Interviewer: The target is a DUF3168 domain-containing protein from Methylobacterium: MASRDFSDALTSAAMKALADDPGVAAIVGDRVRDYVEDKPRWPFLRLDPVTVTPWEASCWVGMEAELVIHSFVRADRSSRGVQRLNAAVVAALDEAALPLSEGNLIGLDHRGSTTGPDTAEPASWHGIIRFRALVVEVTD

The starting design is an 86-residue minibinder: MVEEFEKIIEELPDSVKKKLKKLKKRFKNPEEFAEFMVKIVMEGLDEILEKIGFDDEDNEILKEIAKKHPEFFKKVHELAKKKMSQ

Where do the two meet?

Designer: On a set of target strands and their adjoining loops. Binder residues F36, K39, I40 and L45 gather around the target's W60, while I48 and K51 rest on its W55. The binder's L23, F27 and I52 cover the target's I106, and binder R26 hydrogen-bonds to the target backbone nearby. All structures and binding effects here are computed, not measured.

Interviewer: What does K39G, in the binder's third helix, do to the interaction?

Designer: It is predicted to tighten it greatly. Lysine lies against the target's W60, whereas glycine only grazes C59 and W60. Binder E32 and E35 now meet the target's V138, with E32 hydrogen-bonding to its backbone, while binder K83 leaves target T139. Removing the long side chain may let the helix settle more favourably. This mutant becomes the running best.

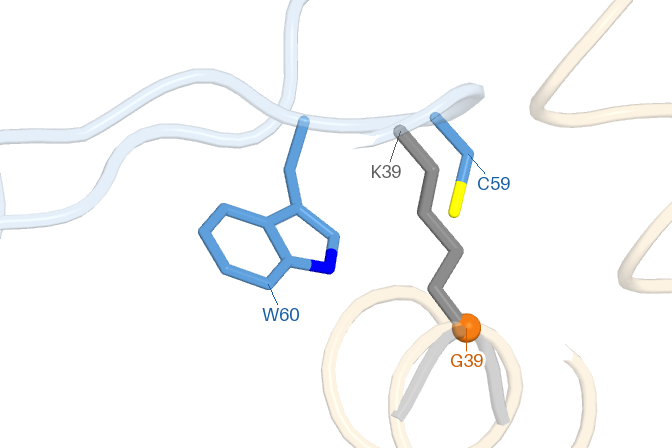
K39G beside target C59 and W60, with the old binder laid onto the new pose, the old side chain gray, the new residue orange and target residues blue. In every panel, a dashed line is a polar contact in that particular model; a bond that most other predictions lack is treated as absent in the text.

Interviewer: Does the F27H mutant, altered in a binder loop, lose affinity?

Designer: Yes, predicted affinity falls sharply. Phenylalanine touches the target's N104, I106 and V136, but histidine keeps only N104. The smaller, more polar ring seems a poor partner for those hydrophobic side chains, and a new contact between binder M84 and target V61 does not compensate. F27 stays.

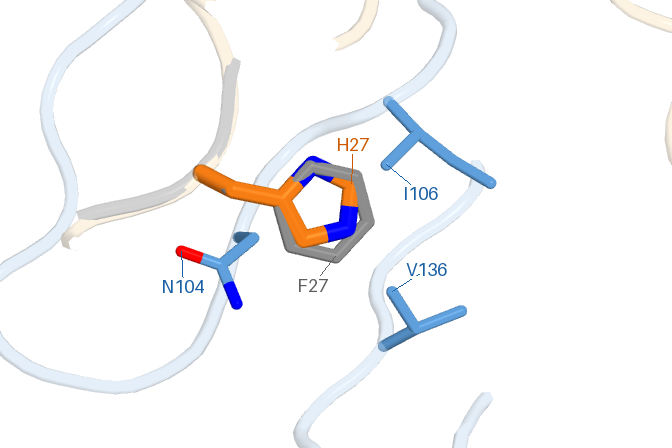
F27H with target residues N104, I106 and V136.

Interviewer: Tell me plainly whether L45I, in the loop after helix 3, helps or harms binding.

Designer: Neither, really, in the prediction. Leucine sits against the target's W60, while isoleucine just brushes A57 and W60. That lighter contact is apparently tolerated, at least with a similar hydrophobic side chain. The running best keeps L45.

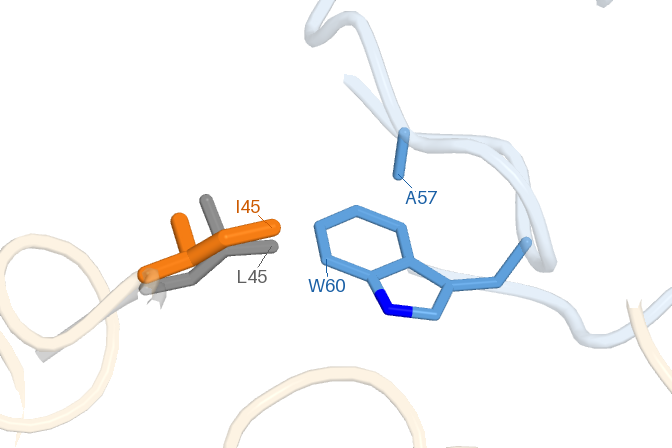
L45I with target residues A57 and W60.

Interviewer: Does M84A, in helix 6, favour or disfavour binding?

Designer: It favours predicted binding. Methionine contacts the target's C59 and W60; alanine keeps C59 and exchanges W60 for T139. Elsewhere, binder E43 gains a hydrogen bond to target S58, and binder K51 no longer holds its positive charge close to that of target R132. The small side chain may permit these adjustments. M84A joins K39G in the running best.

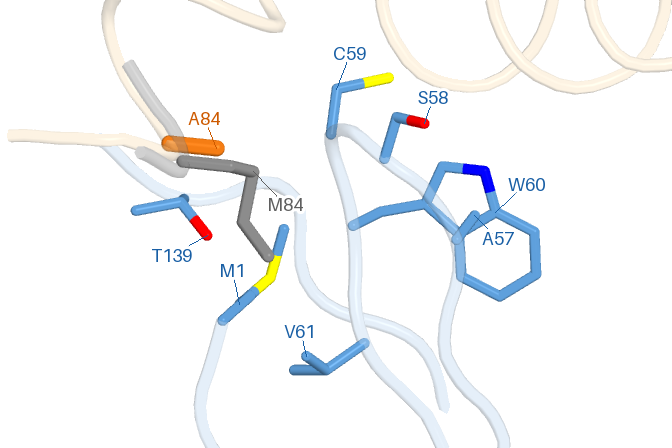
M84A among target residues including S58, C59, W60 and T139.

Interviewer: Does I48L, in helix 4, improve complementarity at the interface?

Designer: No, modelled binding is far worse, so I48 stays. Isoleucine lies against both W55 and W60 of the target. The mutant cannot be placed reliably, leaving its contacts unknown. Since leucine is the same size and also hydrophobic, the branching of the side chain probably matters beside these rings.

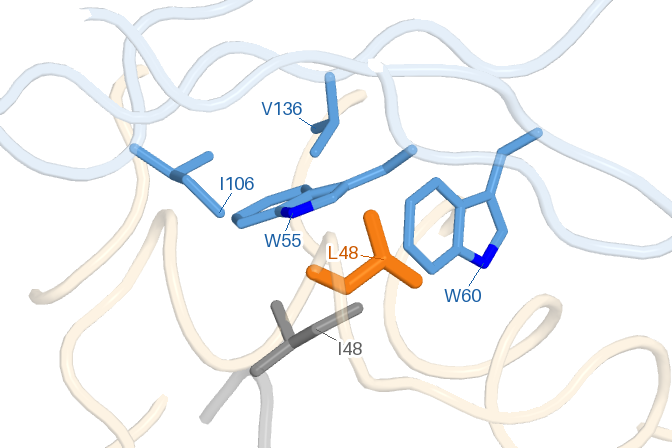
I48L laid onto the earlier design's pose, with target W55, W60, I106 and V136.

Interviewer: Say what F36L, in helix 3, does to the interaction.

Designer: It loosens the computed interaction severely. Phenylalanine spans the target's W60 and V136, and with leucine no dependable arrangement emerges. A shorter, nonaromatic side chain may be unable to bridge them. The mutation is dropped.

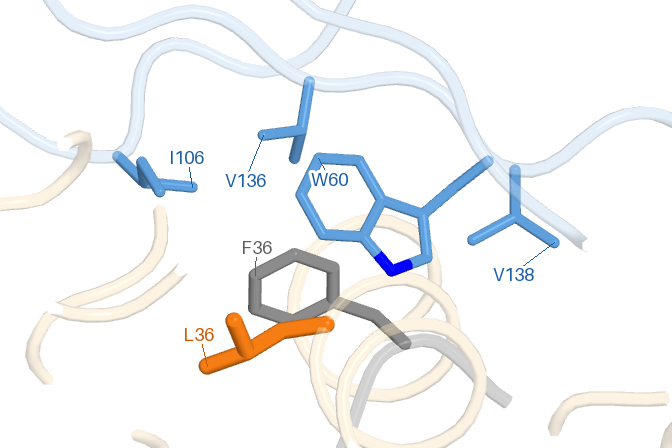
F36L overlaid on the earlier design's pose, with target W60, I106, V136 and V138.

Interviewer: Does E32Y, earlier in that helix, cost affinity?

Designer: Yes, a large loss is predicted. Glutamate hydrogen-bonds to the target's N104 and the backbone of V138, and also rests against V138. The tyrosine mutant has no trustworthy pose, but a bulky ring would plausibly struggle to reproduce the carboxylate's bonding. E32 is kept.

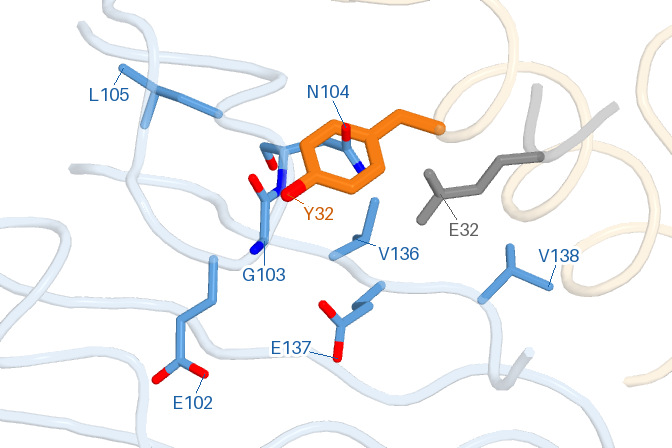
E32Y on the earlier design's pose, near target residues including N104, E137 and V138.

Interviewer: Does F36M help or harm the binder?

Designer: It harms predicted binding badly and is set aside. Methionine still reaches the target's V136 but loses the W60 contact that phenylalanine makes. This suggests that a flexible hydrophobic chain cannot replace the meeting of two aromatic rings, which would also fit the leucine result.

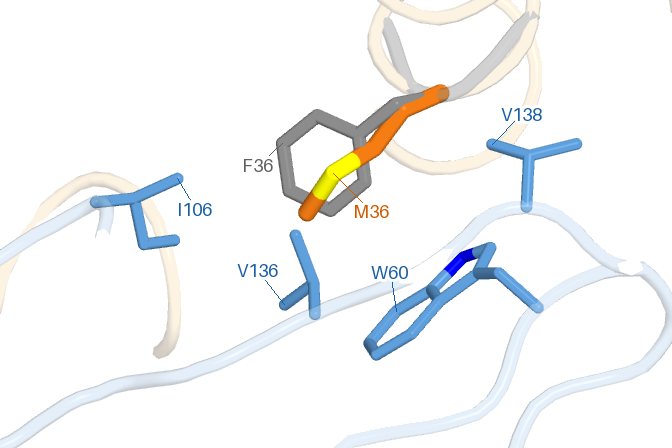
F36M with target residues W60, I106, V136 and V138.

Interviewer: Comment on whether E32I favours or disfavours binding.

Designer: It strongly disfavours binding in the model and is not kept. Isoleucine could in principle pack against the target's V138, but its side chain cannot form glutamate's hydrogen bonds there or to N104. That explanation is an inference, because the mutant's position on the target is uncertain.

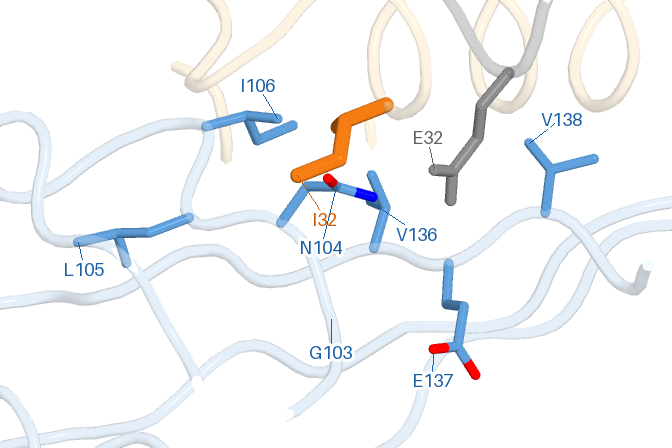
E32I superimposed on the earlier design's pose, near target N104, I106, V136 and V138.

Interviewer: Does E32L make the surfaces fit better?

Designer: No, binding is expected to be much worse, and no convincing complex emerges. Leucine generally suits a helix better than isoleucine, so poor helix formation is an unlikely common cause. Losing the polar links to the target's N104 and V138 is more plausible. Glutamate remains.

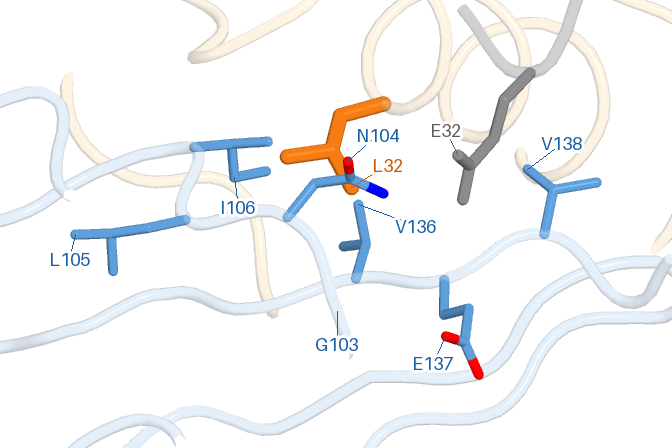
E32L laid onto the earlier design's pose, near target N104, L105, V136 and V138.

Interviewer: What happens to the interaction with E43Y, toward the end of helix 3?

Designer: It is predicted to become far looser. Glutamate nestles against the target's S58, hydrogen-bonding to its side chain and backbone. Where the tyrosine mutant sits is unresolved, though its large ring is probably ill suited to gripping that loop in the same way. E43 stays.

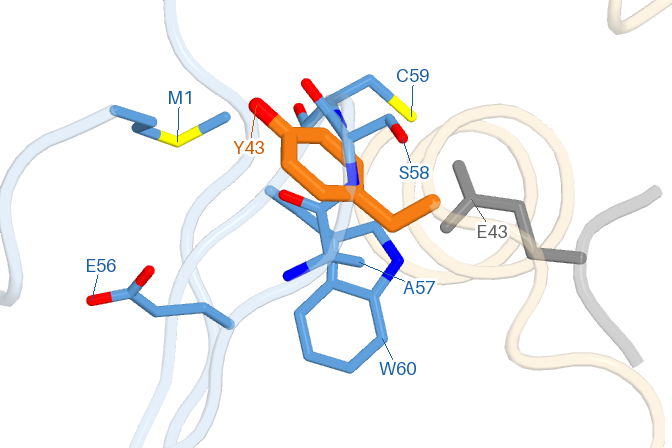
E43Y on the earlier design's pose, near target A57, S58, C59 and W60.

Interviewer: Does the E32K mutant lose affinity for the target?

Designer: Yes, computed affinity drops steeply, and the running best stands. Glutamate accepts hydrogen bonds at the target's N104 and V138, whereas lysine's positive tip can only donate them. There is no reliable structure to inspect, but like the other replacements here, it points to a need for the carboxylate.

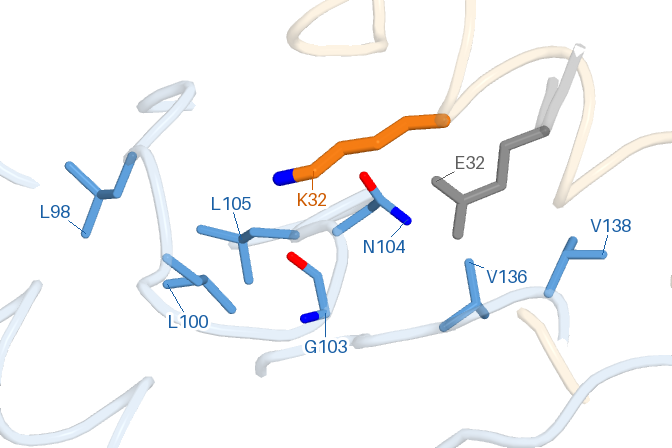
K at binder position 32 (E32K) on the earlier design's pose, near target L100, G103, N104 and V138.

Interviewer: Plainly, does F27Y help or harm?

Designer: It does great harm to modelled binding and is discarded. Tyrosine touches the same target residues as phenylalanine, N104, I106 and V136, so its own contacts do not explain the result. However, binder K28 loses its hydrogen bonds to the target backbone at L100 and G103, and binder E32 loses its bond to the V138 backbone. The added hydroxyl may nudge these neighbours out of alignment.

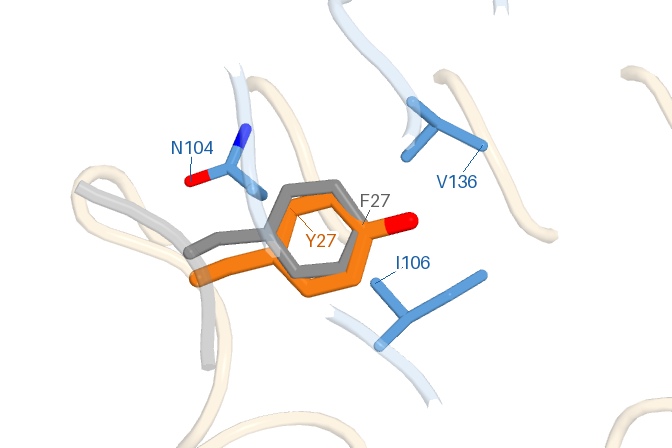
F27Y with target residues N104, I106 and V136.

Interviewer: Is R26T, in helix 2, favourable or unfavourable for binding?

Designer: Very unfavourable, by prediction. Arginine hydrogen-bonds to the target backbone at E95, A96 and L105, and lies along A97, L105 and I106. Threonine retains only the L105 bond and the packing with A97 and L105, presumably because it is too short for the rest. Binder E35 also leaves target V138, and binder E43 loses part of its hold on target S58. R26 is retained.

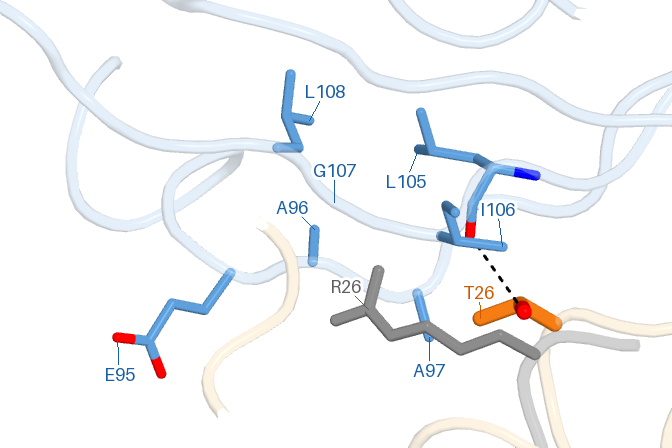
R26T with target residues including E95, A96, A97, L105 and I106.

Interviewer: Does F27L improve complementarity?

Designer: No, predicted binding worsens, though less than with histidine or tyrosine. Leucine keeps the target's N104 but loses I106 and V136. Hydrogen bonds to the target backbone also disappear, from binder R26 to A96 and from binder K28 to L100 and G103. Binder F36 gains contact with target V138, but binder E32 comes near the like-charged target D140. Leucine seems to offer suitable chemistry with too little reach, so F27 stays.

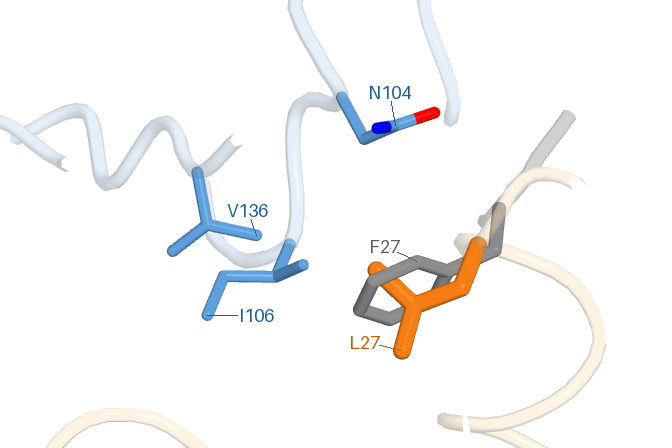
F27L with target residues N104, I106 and V136.

Interviewer: How does F36Q affect the interaction?

Designer: It weakens the modelled interaction greatly and is not adopted. The ring that contacts the target's W60 and V136 gives way to a polar amide, and the binder's placement becomes doubtful. As with leucine and methionine, the missing aromatic surface is the likely cause.

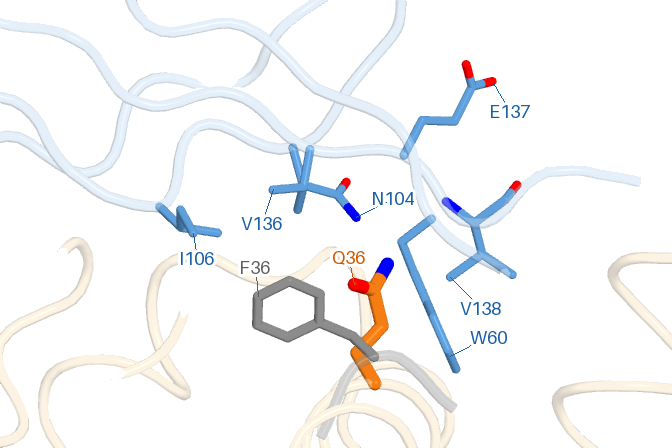
F36Q with target residues including W60, I106, V136 and V138.

Interviewer: Is affinity lost with E43K?

Designer: Yes, the expected loss is large. Glutamate can accept hydrogen bonds from the hydroxyl and backbone of the target's S58, which lysine's side chain cannot. The mutant's contacts cannot be read with confidence, but together with tyrosine it suggests that this loop prefers a carboxylate. The running best is unchanged.

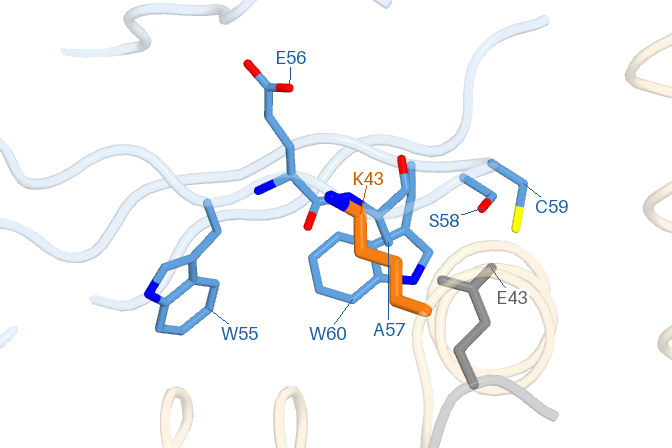
E43K laid onto the earlier design's pose, near target E56, A57, S58 and C59.

Interviewer: Which design is best overall?

Designer: K39G+M84A, which has a confidently modelled interface and is predicted to bind far better than the start. Its sequence is: MVEEFEKIIEELPDSVKKKLKKLKKRFKNPEEFAEFMVGIVMEGLDEILEKIGFDDEDNEILKEIAKKHPEFFKKVHELAKKKASQ

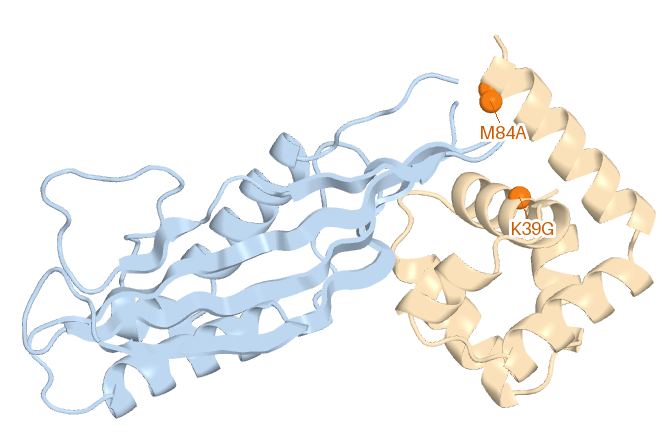
The whole final complex, with the target pale blue, the binder pale orange and the changes K39G+M84A as orange spheres.

Interviewer: What does this target want from a binder?

Designer: The predictions favour a closely fitted hydrophobic centre. That means phenylalanine at binder position 27 against the target's I106 and V136, phenylalanine at 36 against its W60 and V136, and isoleucine at 48 against its W55 and W60. Even conservative substitutions are costly there, whereas binder position 45 accepts leucine or isoleucine.

Around that centre, they favour side chains that hydrogen-bond to exposed target backbone. Binder R26 supplies the long reach to target E95, A96 and L105, binder E32 holds target V138 along with N104, and binder E43 holds target S58. Binder K28 appears to contribute too, though no mutant tests it directly.

At binder positions 39 and 84, beside the target's C59 and W60, they favour small residues, glycine and alanine respectively, over the original long chains. The changes to avoid are restoring that bulk, altering either phenylalanine ring, rebranching I48, shortening R26, and exchanging E32 or E43 for hydrophobic, aromatic or positively charged side chains.